The target is a BON domain-containing protein from Streptomyces, and the binder is a minibinder of 63 residues.

Target sequence: MIGDHGVLTGIVSRSDLLETFVRSDVEIRGEVERDVLGRILGLEKGTVAVEVREGAVTLRGPVPDPRLVPVAVGLCQGVEGVVAVDAHLAAVRAD

Starting binder sequence: PEAARRKAERYLASSSPLNRAIGRNILEIIAAGMDWLAAVIPDMSPEQLRALHEFMERRRNNQ

Structure prediction before any mutation:
């Protein structure tokens, strides 16, 4: 069995990765916080915490309407560079 | 989605080109079967709908 084909392709990690212009986690977090949570969903800044790691978005916090949970997830999935969305959102109504 | 469609019709009747575009975006959301999004559209403010429209346009036009 000959398994030597991988040697010829080598590992290319240099400027080729930069040329794909992968969006930074900071840029993704900013768009999620500003556009999705703020402008579209109307959530006050800082109400829902956003973490982004290698395009994986994590949302944590209260929302005033349970219908906003699938909306937040669905819109975040549409943000360029997002590869996964993990939502820990809880509906919290005013007493 | 009847309430969302009714809202879209009000936007399409506007003299504002931006509002008419927002109305078309709402109809596209309904046609795409995005029930999770259509359900909240009747309760969204004009500013929220504008932001949603701009967001959806960016998605559509991204390369």
């Amino acid at each position: 069995m000959i398994g030597d084909h991988g040697v010829l392709t080598g590992i290319v990690s240099r400027s080729d990765l930069l040329e794909t212009f992968v969006r930074s986690d900071v840029e993704i977090r900013g768009e999620v916080e500003r556009d999705v949570l703020g402008r579209i969903l109307g959530l006050e800044k800082g109400t829902v915490a956003v973490e982004v790691r290698e395009g994986a978005v994590t949302l944590r916090g209260p929302v005033p309407d349970p219908r906003l949970v699938p909306v937040a997830v669905g819109l975040c999935q549409g943000v360029e560079g997002v590869v996964a969305v993990d939502a820990h959102l809880a509906a919290v109504r005013a007493d | 989605p009847e309430a969302a469609r009714r809202k879209a019709e009000r936007y399409l009747a506007s003299s504002s080109p931006l509002n008419r575009a927002i109305g078309r975006n709402i109809l596209e959301i309904i046609a795409a079967g995005m029930d999770w999004l259509a359900a909240v559209i009747p309760d969204m403010s004009p500013e929220q709908l504008r932001a949603l429209h701009e967001f959806m346009e960016r998605r559509r036009n991204n390369q």

All structures, contacts and outcomes described here come from computational prediction; none has been measured in an experiment.

The first variant carries the substitution Ala51Leu in the binder, and its predicted affinity is lower than that of the starting design. Residue 51 sits on helix 4, where the original alanine rests against the target's Arg39 and Ile40. The leucine keeps the contact with Arg39 but loses the one with Ile40. A likely reason is that the larger side chain does not fit well in a place that suits a small one. The starting design remains the best design so far.

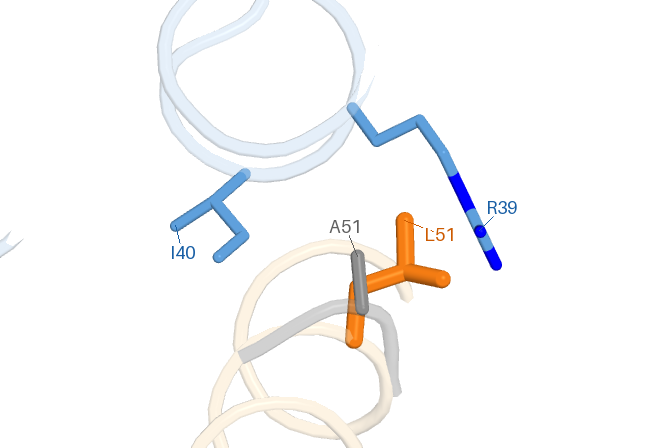
Close-up of Ala51Leu, with the old side chain in gray, the new one in orange and the target's Arg39 and Ile40 in blue. The close-ups each come from a single predicted structure, whose polar contacts are dashed; the discussion ignores those that don't recur across predictions.

Trp36Leu, on helix 3 of the binder, is predicted to be harmful. The tryptophan lies across a patch of the target formed by Pro70, Val71, Gly74 and Leu75, whereas the leucine reaches only Pro70. Both side chains are hydrophobic, so the difference is probably one of size: leucine is too small to cover the surface that the broad aromatic ring covers. Trp36 is retained.

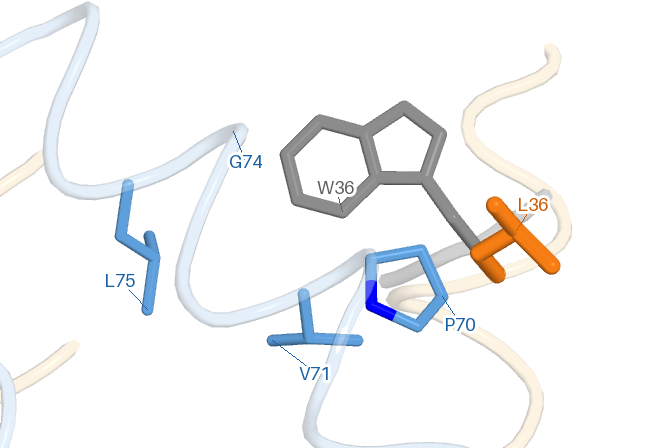
Close-up of Trp36Leu, with the target's Pro70, Val71, Gly74 and Leu75 drawn.

With Arg58Phe, on helix 4, the modelled interface is about as good as before. The binder's arginine forms a salt bridge with the target's Asp35, and the phenylalanine, which has no charge, makes no lasting contact with the target at all. An ion pair is therefore lost at little predicted cost. It may contribute little here, perhaps because charged groups at a protein surface are already well served by water. The substitution is not carried forward, and Arg58 stays.

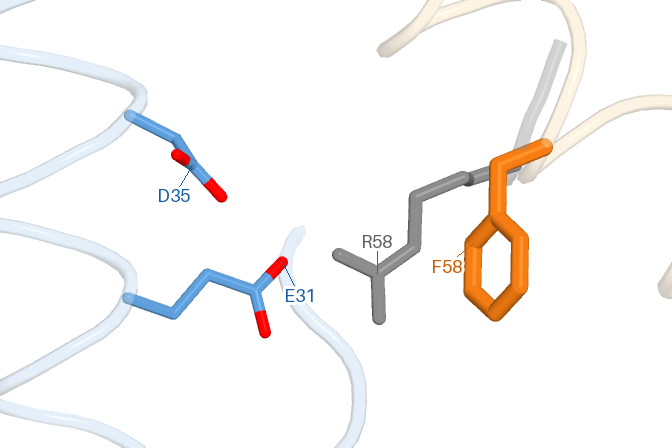
Close-up of Arg58Phe, with the target's Glu31 and Asp35 drawn.

In the next variant, Leu52Tyr on helix 4, the modelled interface deteriorates. The original leucine is in contact with the target's Ile40. The tyrosine keeps that contact and adds one with Leu75, while the binder's Leu37, elsewhere in the design, gains a contact with Val71. By contacts alone this looks like a gain, so the count of neighbours does not explain the result. Tyrosine's greater bulk and its polar hydroxyl group may suit this greasy spot less well than leucine does. Leu52 is kept.

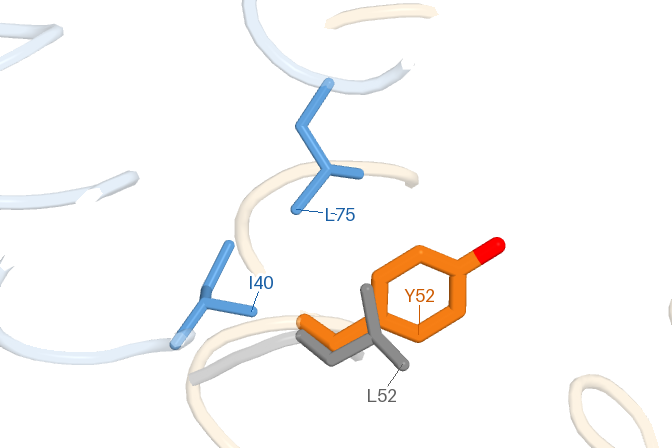
Close-up of Leu52Tyr, with the target's Ile40 and Leu75 drawn.

Val40Met, on helix 3, brings a lower predicted affinity. The binder's valine touches the target's Arg67 and Val71; the methionine still touches Arg67 but exchanges Val71 for Leu68. At the far end of helix 4, the binder's Asn62 also picks up a hydrogen bond to the target's Glu80, which does not make up the difference. One plausible reading is that the compact valine fits against Val71 better than a longer, more flexible chain can. The best design so far is still the starting one.

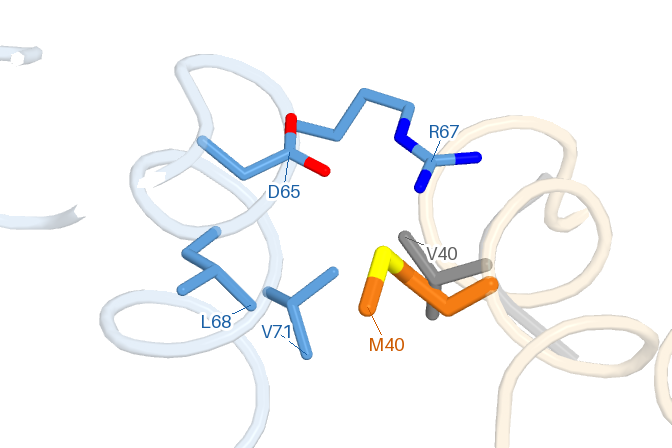
Close-up of Val40Met, with the target's Asp65, Arg67, Leu68 and Val71 drawn.

Ala32Arg, on helix 2, is predicted to be harmless. Neither the small alanine nor the long, positively charged arginine has a lasting contact with the target. The absence of any real change is what one would expect of a residue that lies away from the interface. The variant is no improvement, so the alanine remains.

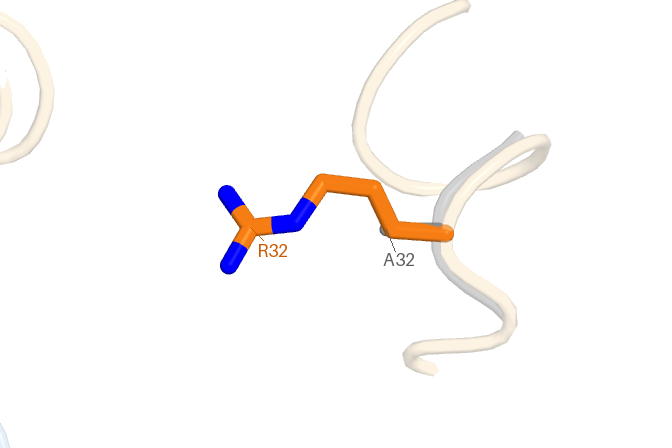
Close-up of Ala32Arg; no target residue is close enough to be drawn.

Asn25Leu, also on helix 2, is predicted to be helpful. Neither the asparagine nor the leucine touches the target, so any benefit from the new side chain must be indirect. The one recorded change at the interface is on helix 4, where the binder's Glu54 now forms a salt bridge with the target's Arg39. Whether that ion pair accounts for the gain cannot be told from this variant alone. Asn25Leu is carried forward, and the design containing it becomes the best design so far.

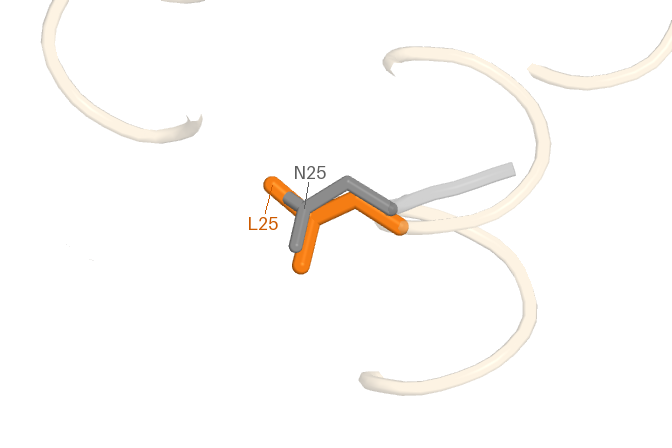
Close-up of Asn25Leu; no target residue is close enough to be drawn.

Asn19Asp is tried on this new background, again on helix 2, and the prediction hardly moves. The two side chains are nearly the same size, but aspartate carries a negative charge that asparagine lacks. Neither has a lasting contact with the target, which fits the lack of effect. Asn19 stays in place.

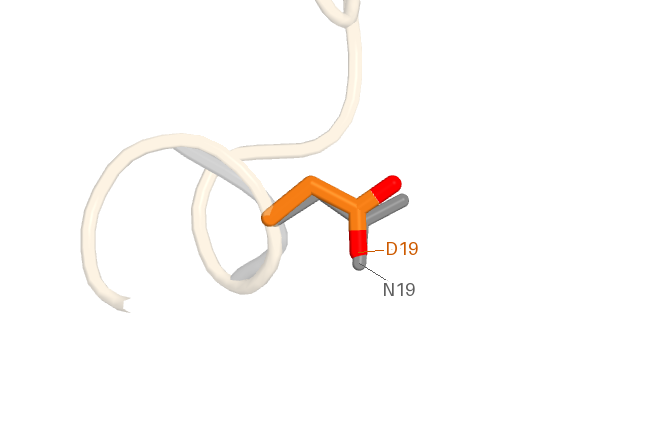
Close-up of Asn19Asp; no target residue is close enough to be drawn.

Ala51Ser returns to the helix 4 position where leucine was tried earlier, and this time the substitution is predicted to be harmless. Like the leucine, the serine keeps the contact with the target's Arg39 and loses the one with Ile40. The salt bridge between the binder's Glu54 and Arg39 disappears as well. Since serine loses the same Ile40 contact without a penalty, leucine's poorer result is more likely a matter of its bulk. The alanine is kept, as serine offers no gain.

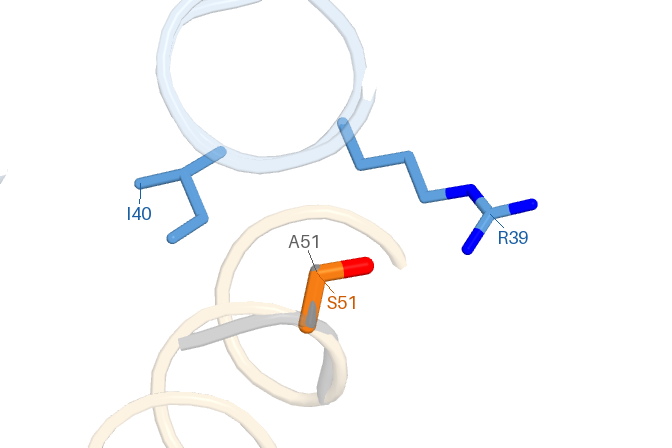
Close-up of Ala51Ser, with the target's Arg39 and Ile40 drawn.

Asn62Arg, near the end of helix 4, leaves predicted affinity about where it was. In the best design so far, Asn62 makes a hydrogen bond to the target's Glu80. The arginine lies against Glu80, forms a salt bridge with it, and adds a hydrogen bond from its side chain to the backbone of Gly78. The opposite charges match, yet this richer set of contacts brings no predicted advantage, and the contacts do not show why. Asn62 remains.

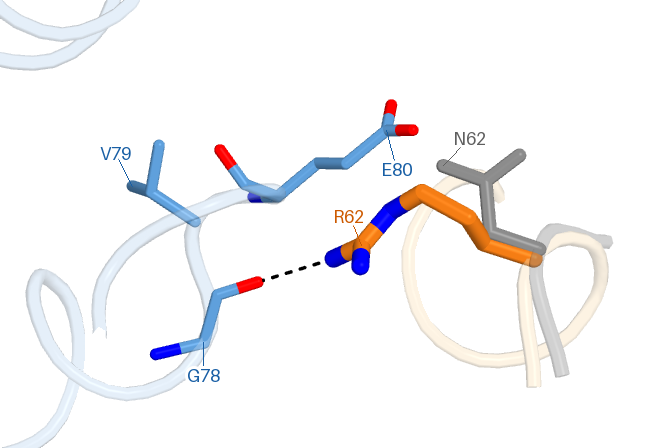
Close-up of Asn62Arg, with the target's Gly78, Val79 and Glu80 drawn.

Glu54Ser, on helix 4, is predicted to make no real difference. The glutamate's salt bridge with the target's Arg39 is gone, and the short, uncharged serine puts nothing lasting in its place. This pair is the one that appeared together with Asn25Leu. Because it can be removed at so little predicted cost, it is probably not the main source of that earlier gain. Glu54 is retained.

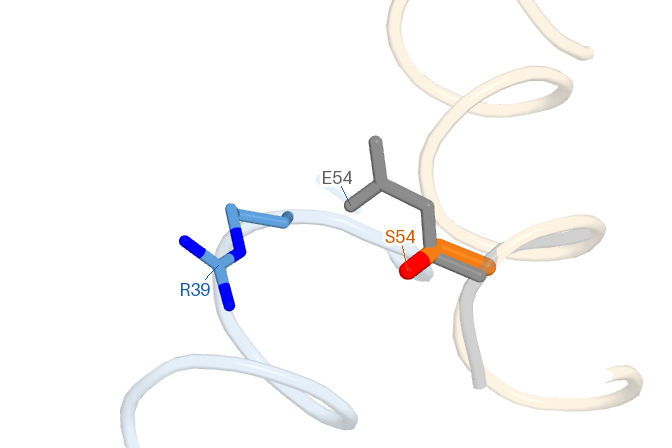
Close-up of Glu54Ser, with the target's Arg39 drawn.

Gln48Ile, on helix 4, is predicted to be strongly harmful. The glutamine's side chain makes a hydrogen bond to the backbone of the target's Ile40 and also lies against that residue. For the variant, the model does not settle on a dependable placement of the binder, so its new contacts cannot be read. Isoleucine is close to glutamine in size but has no polar group with which to make the hydrogen bond, and that loss may be the cause. Gln48 stays.

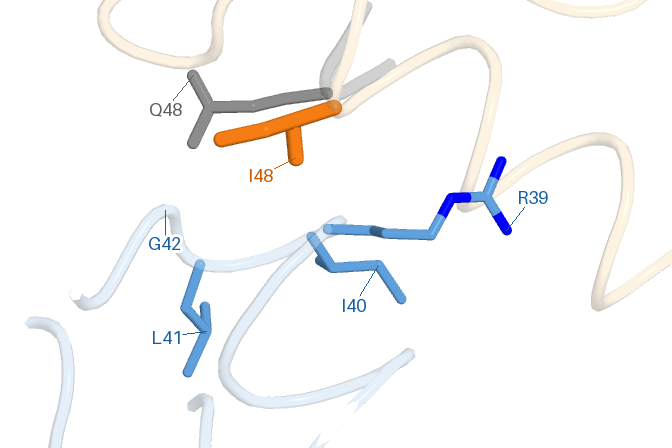
Close-up of Gln48Ile, with the variant laid onto the earlier design's pose and the target's Arg39, Ile40, Leu41 and Gly42 drawn.

Leu52Lys brings another large drop in predicted affinity. This is the helix 4 position where tyrosine was tried, and the leucine of the best design so far touches the target's Ile40. With lysine, the predicted complex is no longer reliable enough for contacts to be assigned. Placing a positive charge beside a hydrophobic residue is a likely reason, since the charge would have to give up water there. The leucine is kept.

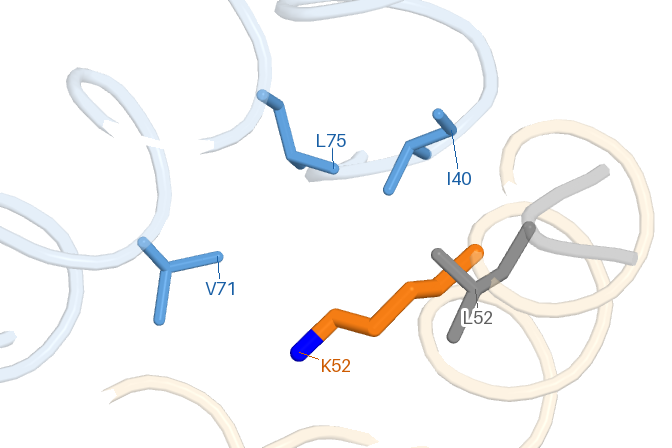
Close-up of Leu52Lys, with the target's Ile40, Val71 and Leu75 drawn.

Gln48Phe is the second substitution at position 48, and with it the modelled interface deteriorates greatly. The phenylalanine keeps its contact with the target's Ile40 and gains one with Gly42, but the hydrogen bond to the backbone of Ile40 is lost. Isoleucine and phenylalanine differ in shape and share the inability to make that bond, which suggests that the polar group of glutamine matters here. Gln48 is again retained.

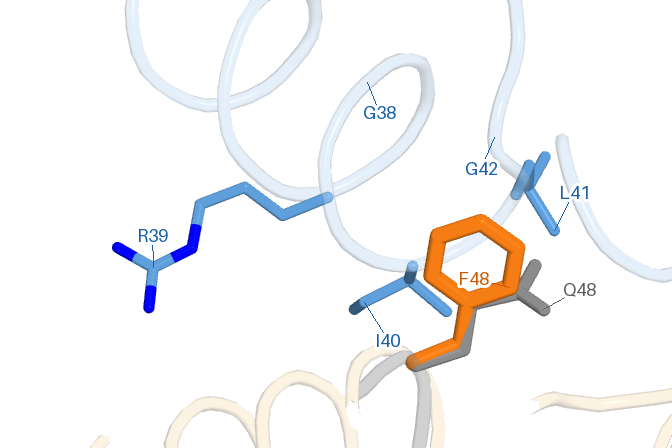
Close-up of Gln48Phe, with the target's Gly38, Arg39, Ile40, Leu41 and Gly42 drawn.

Glu54Asp keeps the negative charge at position 54 on a shorter side chain, and it is predicted to be harmless. The salt bridge with the target's Arg39 is lost, probably because aspartate does not reach as far as glutamate. As with serine at the same position, losing the pair changes little. The best design so far keeps its glutamate.

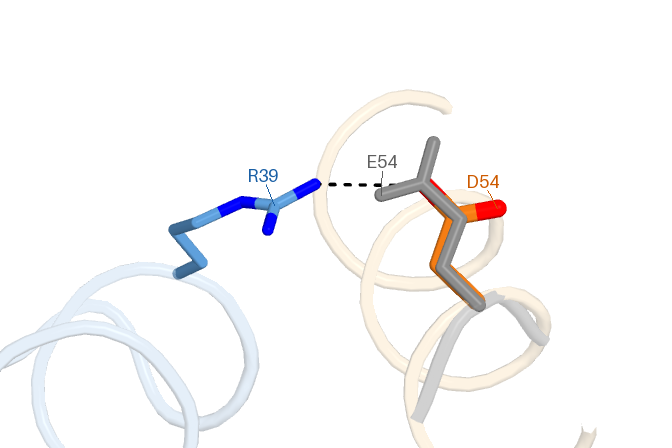
Close-up of Glu54Asp, with the target's Arg39 drawn.

Arg50His, on helix 4, leaves the modelled interface essentially unchanged. The binder's arginine sits near the target's Arg39, two positive charges side by side, which in principle should be unfavourable. The smaller histidine makes no lasting contact with the target and takes that clash of charges away, but no benefit is predicted. The repulsion may be weak, as exposed charges are screened by water. Arg50 is kept.

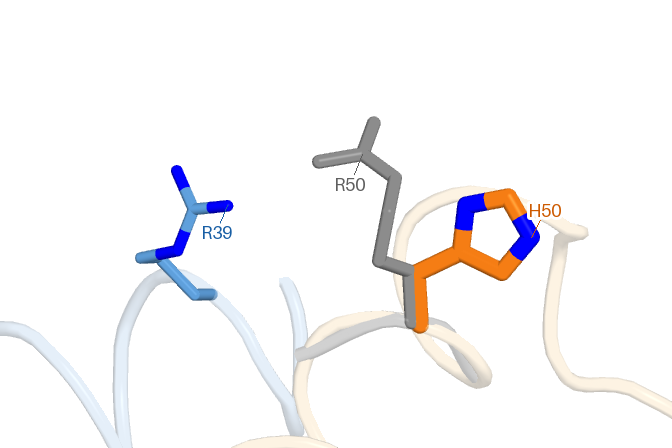
Close-up of Arg50His, with the target's Arg39 drawn.

Arg59Ala, on helix 4, gives a higher predicted affinity. The long arginine side chain lies against the target's Gly78, while the alanine only grazes that residue. Nearby on the same helix, the binder's Asn62 now rests against the target's Glu80. The arginine's contact was evidently not essential in the model, and a small side chain may let this end of the helix sit more comfortably. Arg59Ala is carried forward together with Asn25Leu, giving a new best design so far.

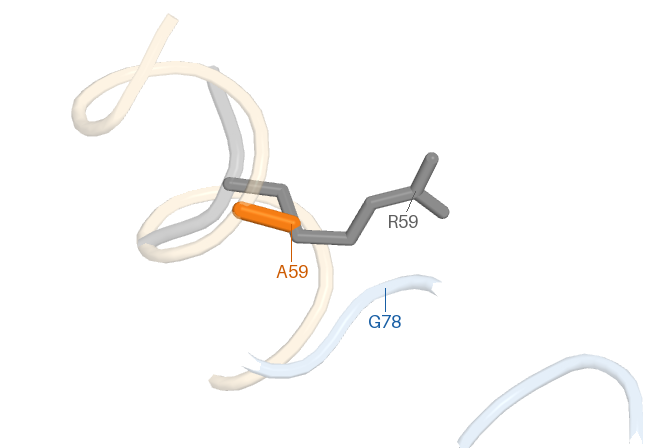
Close-up of Arg59Ala, with the target's Gly78 drawn.

Met44Glu, in the loop between helices 3 and 4, is predicted to be harmful. Both the methionine and the glutamate have only a marginal contact with the target's Ile40, so the contacts themselves hardly differ. The character of the side chain does: a negative charge replaces a hydrophobic group close to a hydrophobic residue, which is a plausible reason for the loss. Met44 remains.

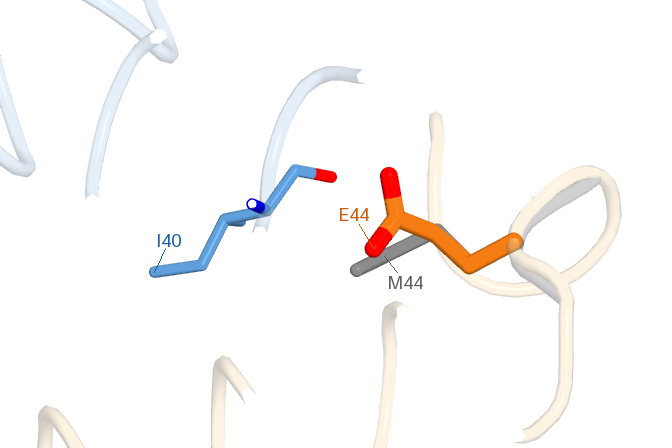
Close-up of Met44Glu, with the target's Ile40 drawn.

Glu2Pro, near the start of helix 1, is predicted to be helpful. Neither the glutamate nor the proline has a lasting contact with the target, and no other change at the interface accompanies the substitution. The contacts therefore do not explain the gain. Proline is often tolerated in the first turn of a helix, so an effect on the binder's own fold is possible but not shown. The substitution is carried forward.

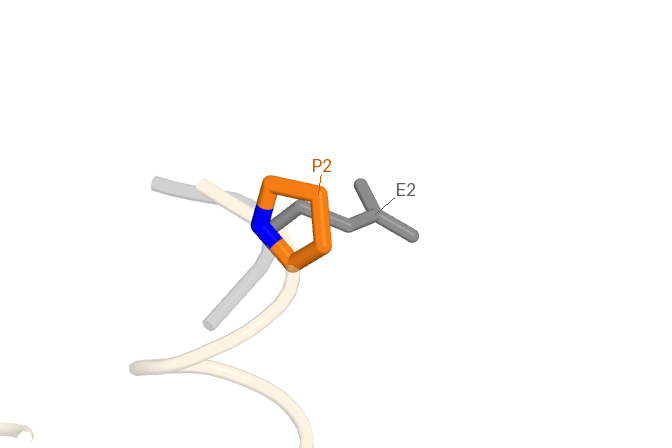
Close-up of Glu2Pro; no target residue is close enough to be drawn.

The best design overall is thus the starting binder with Glu2Pro + Asn25Leu + Arg59Ala. Its predicted affinity is much higher than that of the starting design, and its interface is modelled with confidence.

Final binder sequence: PPAARRKAERYLASSSPLNRAIGRLILEIIAAGMDWLAAVIPDMSPEQLRALHEFMERARNNQ

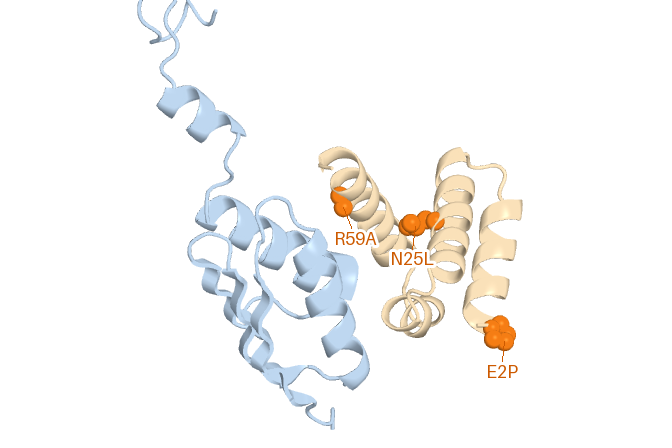
The whole final complex, with the target in pale blue, the binder in pale orange and the side chains that differ from the start shown as orange spheres.

What the predictions favor for this target is a binder that presents two helices, 3 and 4, to a largely hydrophobic surface edged with charge. On helix 3, position 36 wants a broad aromatic side chain over the target's Pro70, Val71 and Gly74, and leucine falls short there. Position 40 favors compact valine beside Arg67 and Val71 over methionine. Asp43, which pairs with Arg67, and the backbone hydrogen bond from Ala39 to Arg67 persist in the final design, though neither position was varied.

On helix 4, position 48 calls for glutamine, whose side chain bonds to the backbone of Ile40; both hydrophobic replacements are predicted to be very costly. Position 52 needs leucine against Ile40 and Leu75, with tyrosine worse and lysine far worse. Position 51 should stay small: alanine and serine are about equal, and leucine is worse. Phe55 touches Val36, Ile40, Leu75, Gly78 and Val79 and looks central, but it is untested. In the loop before this helix, position 44 favors methionine over a negative charge.

The charged rim is more forgiving. Arg58 pairs with Glu31 and Asp35 in the final model, and Glu54 with Arg39, yet substitutions that remove these pairs change little, and a new salt bridge to Glu80 adds nothing clear. At position 59, alanine is preferred to arginine. The things to avoid are charge next to Ile40, bulk at position 51 and the loss of Gln48's hydrogen bond. Finally, two of the three helpful substitutions, at positions 2 and 25, lie away from the target, so residues outside the interface also deserve attention, even where the contacts cannot say why they help.